The binding site on this thioredoxin-like fold domain-containing protein from an Anaerolineaceae bacterium poses a problem of mixed chemistry. Hydrophobic side chains on its strands and loops lie among amides, charged groups and exposed backbone, so a binder must cover the nonpolar surface without leaving the polar groups unpaired. A nanobody against this site was mutated stepwise, each variant being built on and compared with the best design so far, termed the reference. All structures and effects on binding were computed, and none was measured experimentally.

Target sequence: MDTLTVYIADDCWSCAETQRILEDVVPQFPNLLLNLVNTAEQPLPENVFAVPTYLLNGKIISLGNPTREALEKRLASIAAK

Starting nanobody: DVQLVESGGGSVQAGGSLRLSCAASGKIYDSYLMGWFRQAPGKEREGVAAGLRSGTERYYADSVKGRFTVSLDNAENTVYLQMNSLKPEDTALYYCAAVDIGGPADDGNDTWDYWGQGTQVTVSS

The two are predicted to dock like this:
């Protein structure tokens, strides 16, 4: 099972768009675990310094919001394997 | 594989400027995210700035926004960090780092694939 971790914060201007992107994309991948983490609840790990940041199985795949198309392509390549 | 070599570190008084360079060699793709980290004595390493090779988006830690600028010269495979209005708190060993965000995502390793050896920046008051 693949895990998409996305870090957001309460004072993050672009994180409202993050929510919309995830709502549009994640349902297309029923075997994907979404782990949405707000930095008010957990501090950022040392290797992540900005929000939003998207990690797939612990690897950064986007610093900031990707396009929906780019995220869909990245997730589809993992699901096909 | 990718090798990263930092340069441009040195000593400067508060308010001064320095420009760091990171020369990258090896197979470097447009899907690489490249950036800078720093570690002060007795502190944990922290991210400073990063940018995508394939775009214009650049990212900064809050502590350096407005003072530091990351830039990429893809023709020369070089990443720069322009550091202005330097403060004693910016004193640290600065590392260049890279990750292929289009690469494998199932290996469970560190989030950044390659690291340089670092260049020292010292800011005196």
């Amino acid at each position: 099972m693949d895990t998409l971790t996305v870090y957001i914060a309460d004072d993050c201007w672009s994180c409202a768009e993050t929510q919309r992107i995830l709502e549009d994309v994640v349902p297309q991948f029923p075997n994907l675990l979404l782990n949405l983490v707000n930095t008010a609840e957990q501090p950022l790990p040392e290797n992540v310094f900005a929000v939003p940041t998207y990690l797939l199985n612990g690897k950064i795949i986007s610093l900031g919001n990707p396009t929906r198309e780019a995220l869909e392509k990245r997730l589809a390549s993992i699901a096909a394997k | 594989d990718v090798q990263l070599v930092e340069s441009g570190g040195g000593s400067v008084q508060a308010g001064g400027s320095l420009r760091l360079s990171c020369a990258a060699s090896g197979k470097i793709y447009d899907s690489y995210l490249m950036g800078w980290f720093r570690q002060a004595p007795g502190k944990e390493r922290e991210g400073v700035a990063a940018g995508l090779r394939s775009g214009t988006e650049r990212y900064y830690a809050d502590s350096v926004k407005g003072r530091f600028t990351v830039s990429l010269d893809n023709a020369e495979n070089t990443v720069y960090l322009q550091m202005n209005s330097l403060k004693p708190e910016d004193t640290a060993l600065y590392y260049c780092a890279a990750v292929d965000i289009g690469g494998p995502a199932d290996d469970g390793n560190d989030t950044w694939d390659y690291w340089g050896q670092g260049t020292q920046v010292t800011v005196s008051s």

Residues are numbered sequentially along each chain, without an antibody numbering scheme. In the starting design, the first reference, CDR3 lay across target residues L56 to I61 and reached N47 and R74. Nanobody residues L33, F37, A50 and Y59 covered a neighbouring patch around the target's F49 and L63.

The CDR3 mutation I101->Y was predicted to be deleterious. Isoleucine had rested against target strand residues I60 and I61, with its backbone hydrogen-bonded to the target's R74. With tyrosine the complex could not be modelled reliably, perhaps because the ring was too bulky for that space.

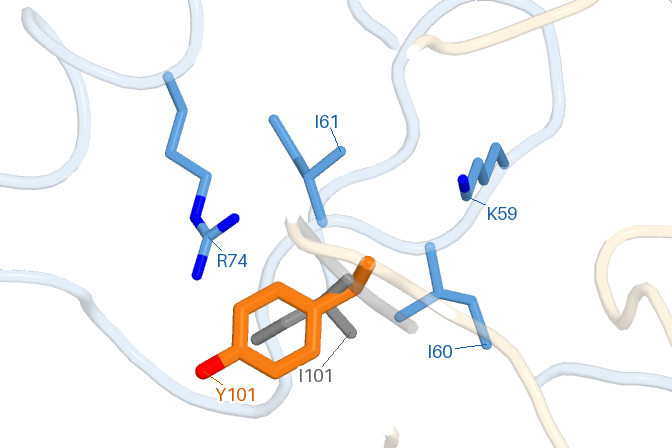
I101->Y is shown with the old side chain in gray, the new one in orange, and target residues K59, I60, I61 and R74 in blue. These views use one predicted model apiece and draw its polar contacts as dashes; the discussion ignores those that don't recur across predictions.

In CDR2, E57->K was predicted to be neutral. Neither residue engaged the target consistently, which probably explains the tolerance of a full charge reversal.

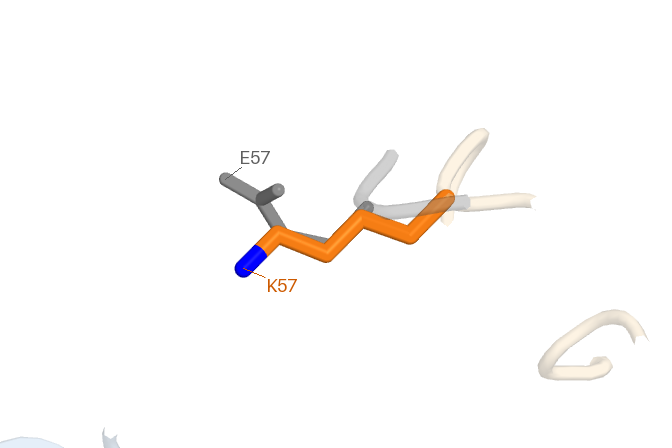
E57->K is shown with no target residue near enough to be drawn.

A variant combining Y29->D in CDR1 with D106->S in CDR3 was level with the reference by the score. Position 29 had no persistent contact in either form, and position 106 merely exchanged a glancing contact with target N57 for one with K59. Nanobody R45 gained packing against target E46, while nanobody A105 lost its backbone hydrogen bond to target N57.

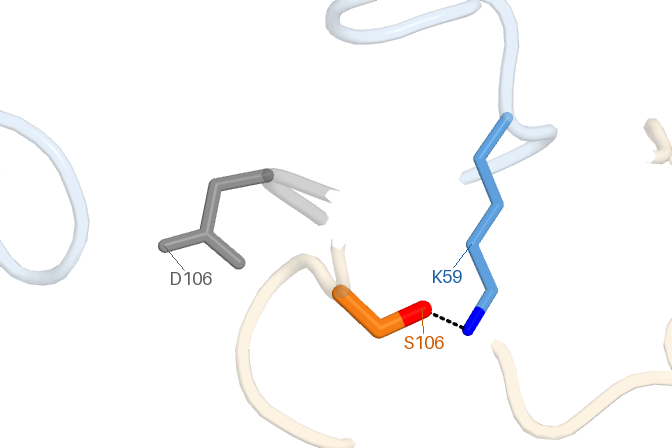
D106->S appears beside target K59, with the old binder superimposed on the new pose.

The prediction for T111->S in CDR3 was neutral. Serine preserved both the hydrogen bond to target N47 and the packing against N47 and I60, suggesting that the threonine methyl contributed little.

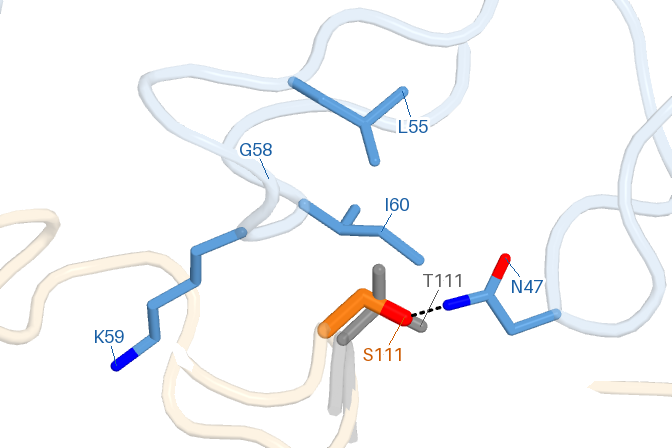
T111->S is shown among target N47, L55, G58, K59 and I60.

G102->K, also in CDR3, was superior by the score, and this variant became the reference. Lysine, like glycine before it, only grazed target R74, so the contacts did not explain the gain.

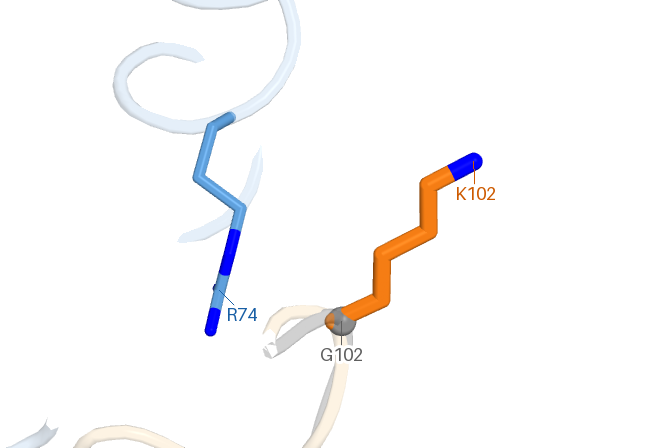
G102->K is shown next to target R74.

Together, Y59->F in CDR2 and P104->T in CDR3 were predicted to be deleterious. The tyrosine had lain against target F49 and L63 and hydrogen-bonded to the L63 backbone, while the proline backbone had bonded to target K59. The variant gave no dependable binding geometry. Loss of the tyrosine hydroxyl or of proline's rigidity could have been responsible, but the two were not separated.

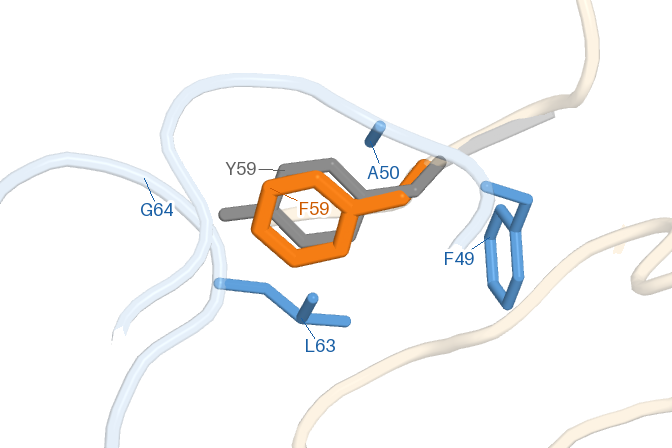
Y59->F is shown with target F49, A50, L63 and G64.

T111->I was inferior by the score. Isoleucine still packed against target N47 and I60, but could not reproduce threonine's hydrogen bonds to N47 and the G58 backbone. Given the tolerance of serine, the hydroxyl appeared to be the useful feature here.

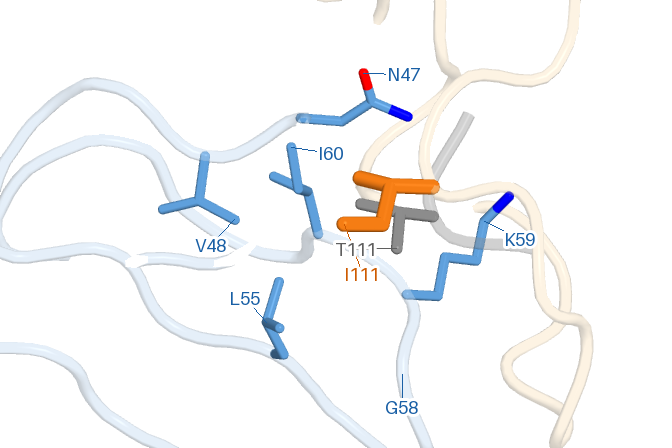
T111->I is shown amid target residues including N47, G58 and I60.

The CDR3 mutation N109->Y was predicted to be deleterious. Asparagine had lain against target K59, whereas tyrosine found no lasting partner, possibly because its ring could not fit where the small amide had.

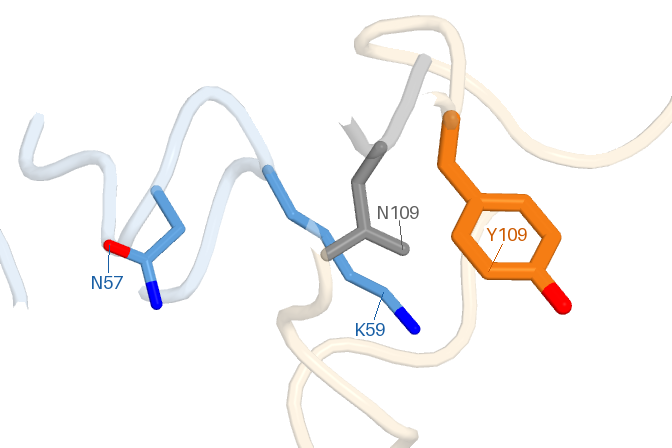
N109->Y appears alongside target N57 and K59.

With G103->E in CDR3, the design was far inferior by the score. The glycine backbone had hydrogen-bonded to R74 on a target helix, and the variant could not be placed with confidence. Although glutamate might seem a natural partner for arginine, the loop may have needed glycine's small size or conformational freedom.

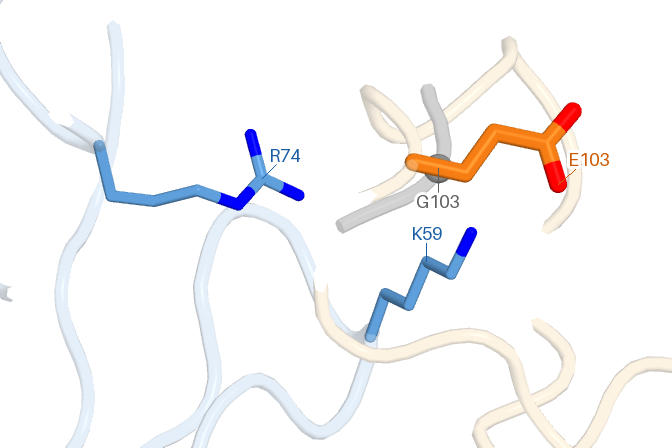
G103->E is shown with target K59 and R74.

Pairing I101->Q with D110->Q, both in CDR3, was predicted to be deleterious. Q101 kept the contacts with target I61 and R74 and added a hydrogen bond to the target's S62 backbone, but lost the packing on I60. Position 110 only brushed target G58 and K59 in either form. Reduced hydrophobic contact at 101 was therefore the likelier cause, although neither mutation was tested alone.

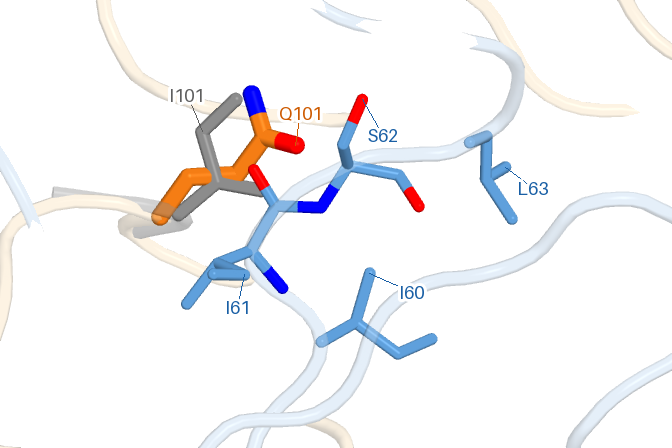
I101->Q is shown beside target I60, I61, S62 and L63.

G103->K was inferior by the score. Where glycine had bonded through its backbone to target R74, lysine left the binding geometry uncertain. Since both charges were unfavourable, the difficulty probably lay in accommodating a long side chain.

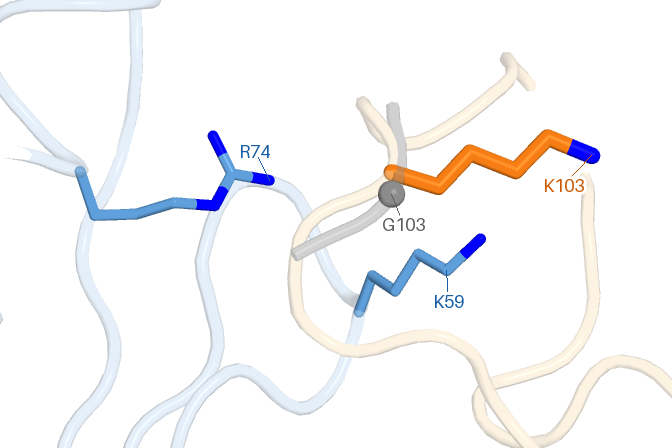
G103->K is shown with target K59 and R74.

Y59->W was predicted to be beneficial and joined K102 in the reference. Tryptophan retained the packing on target L63 while giving up tyrosine's contact with F49 and its bond to the L63 backbone. Elsewhere, nanobody N109 gained a hydrogen bond to the backbone of target N57, and framework W115 came against target N47. The larger ring may have suited the leucine or slightly reseated the nanobody.

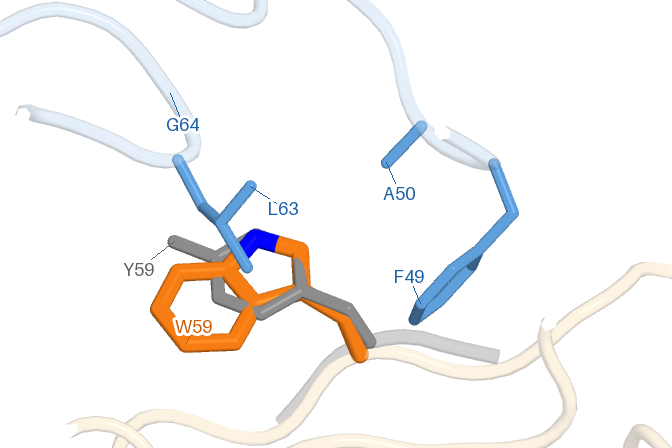
Y59->W appears with target F49, A50, L63 and G64.

The reversion W59->Y combined with P104->Y was predicted to be strongly deleterious. The reference had contacted target L63 through W59 and target K59 through the P104 backbone, but no credible complex emerged for the variant. Because the previous reference had docked well with Y59 and differed only at 104, the proline replacement was implicated, plausibly through a change in loop shape.

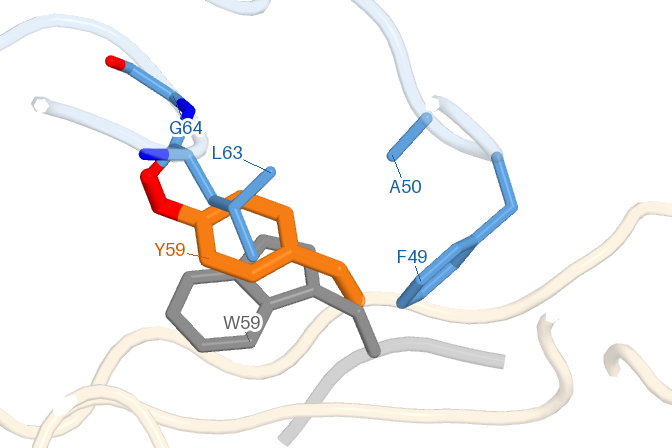
W59->Y is shown near target F49, A50, L63 and G64.

W59->T gave a variant inferior by the score. Threonine touched target F49 instead of L63, and CDR3 lost contacts as well: the D100 backbone bond to target K59, the packing of I101 on target I60, and an N109 bond to the target N57 backbone. A smaller residue in CDR2 thus seemed to alter how CDR3 was seated.

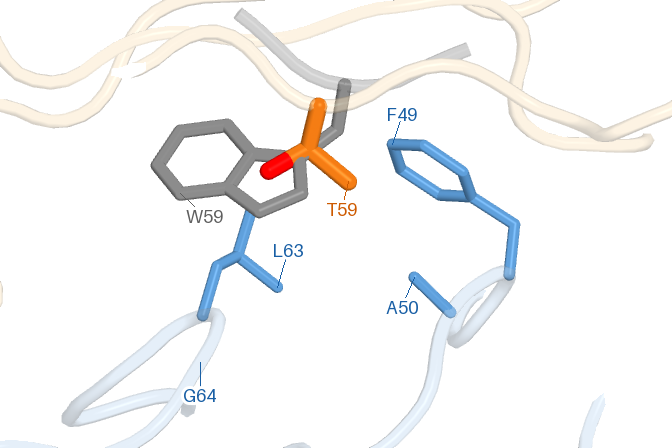
W59->T is shown near target F49, A50, L63 and G64.

N109->R was predicted to be deleterious. Asparagine had hydrogen-bonded to the backbone of target N57 through both its side chain and its main chain, and had packed against target K59. Arginine lost these interactions and brought a positive charge near that lysine. As with tyrosine, size was a likely problem, here compounded by repulsion.

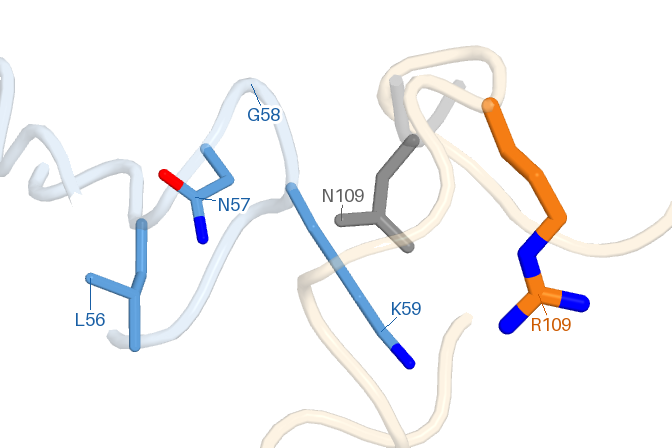
N109->R is shown with target L56, N57, G58 and K59.

At the adjacent position, G108->E left the score essentially unchanged. Both residues only skimmed target N57, and although nanobody L33 gained contact with target I60, the mutation was not retained.

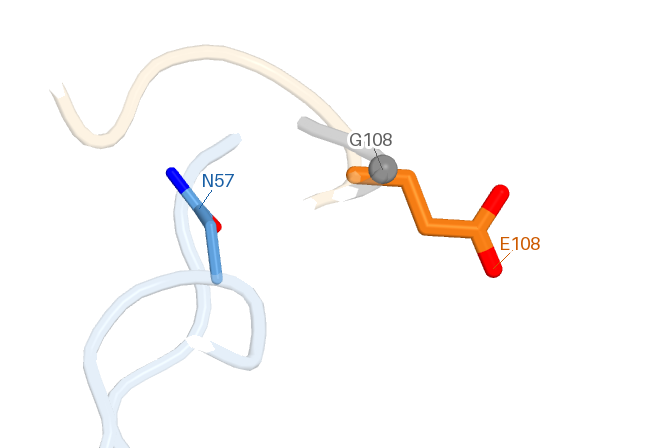
G108->E appears beside target N57.

The CDR3 pair D107->P and T111->E was inferior by the score. Proline removed a negative charge from near the target's D2 and packed against target N57. Glutamate, however, lost threonine's contacts with target N47, I60 and the G58 backbone, and nanobody N109 lost a bond to the target N57 backbone. The losses at 111 offered the simplest explanation, though a cost from the proline could not be excluded.

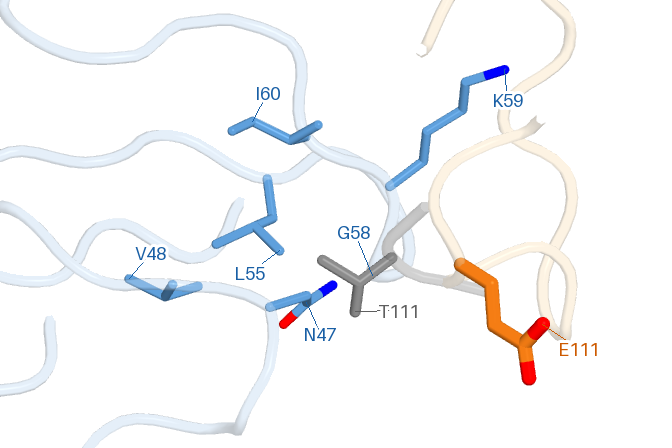
T111->E is shown amid target residues including N47, G58 and I60.

Combining W59->T with A105->V in CDR3 was predicted to be beneficial, and both mutations entered the reference. T59 again exchanged target L63 for F49. Alanine had packed on target L56 and bonded through its backbone to N57, whereas valine lacked that bond but packed on both L56 and K59. Nanobody T111 gained a main-chain hydrogen bond with target I60, and nanobody D100 lost its bond to target K59. Since W59->T alone had been inferior against the same reference, the gain could be assigned to valine in this background, probably through fuller nonpolar packing. Valine was not tested alongside W59.

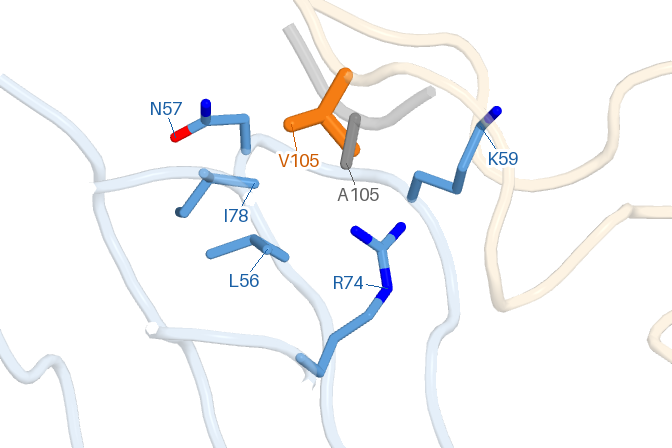
A105->V is shown with target L56, N57, K59, R74 and I78.

This variant was the best overall and was far superior to the starting design by the score. Its net mutations were Y59->T, G102->K and A105->V, and its interface was predicted with confidence.

Final nanobody: DVQLVESGGGSVQAGGSLRLSCAASGKIYDSYLMGWFRQAPGKEREGVAAGLRSGTERTYADSVKGRFTVSLDNAENTVYLQMNSLKPEDTALYYCAAVDIKGPVDDGNDTWDYWGQGTQVTVSS

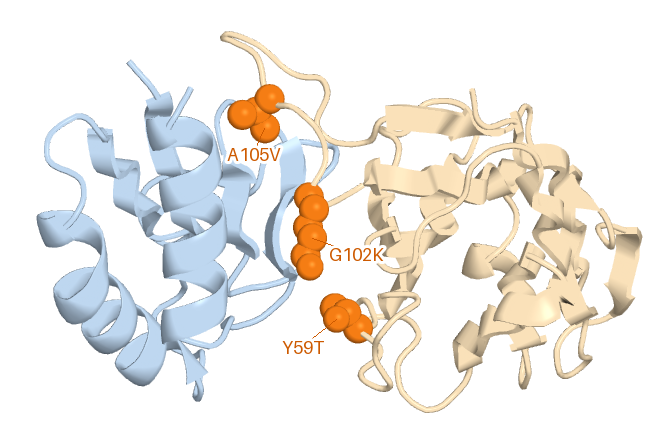
The final complex is shown with the target in pale blue, the binder in pale orange, and side chains that differ from the start as orange spheres.

Overall, the predictions favoured a binder whose CDR3 covered target residues L56 to I61 with compact hydrophobic groups while pairing with the nearby backbone. On the nanobody, this meant branched aliphatic side chains at 101 and 105, a small hydroxyl-bearing residue at 111, and asparagine at 109. Glycine at 103 and proline at 104 were favoured where the loop backbone met target R74 and K59, and lysine at 102 was preferred for no evident reason. At nanobody position 59, tryptophan led in single comparisons, although threonine served when accompanied by V105.

The rest of the modelled interface relied largely on nanobody residues that were never varied. L33, F37 and A50 covered the target's F49 and L63 patch, W112 and W115 met target I60 and N47, and R45 and D113 formed salt bridges with target E46 and K59, respectively. The predictions argued against aromatic rings at nanobody positions 101, 104 and 109, long charged side chains at 103, loss of the hydroxyl at 111, and a positive charge at 109 beside the target's K59.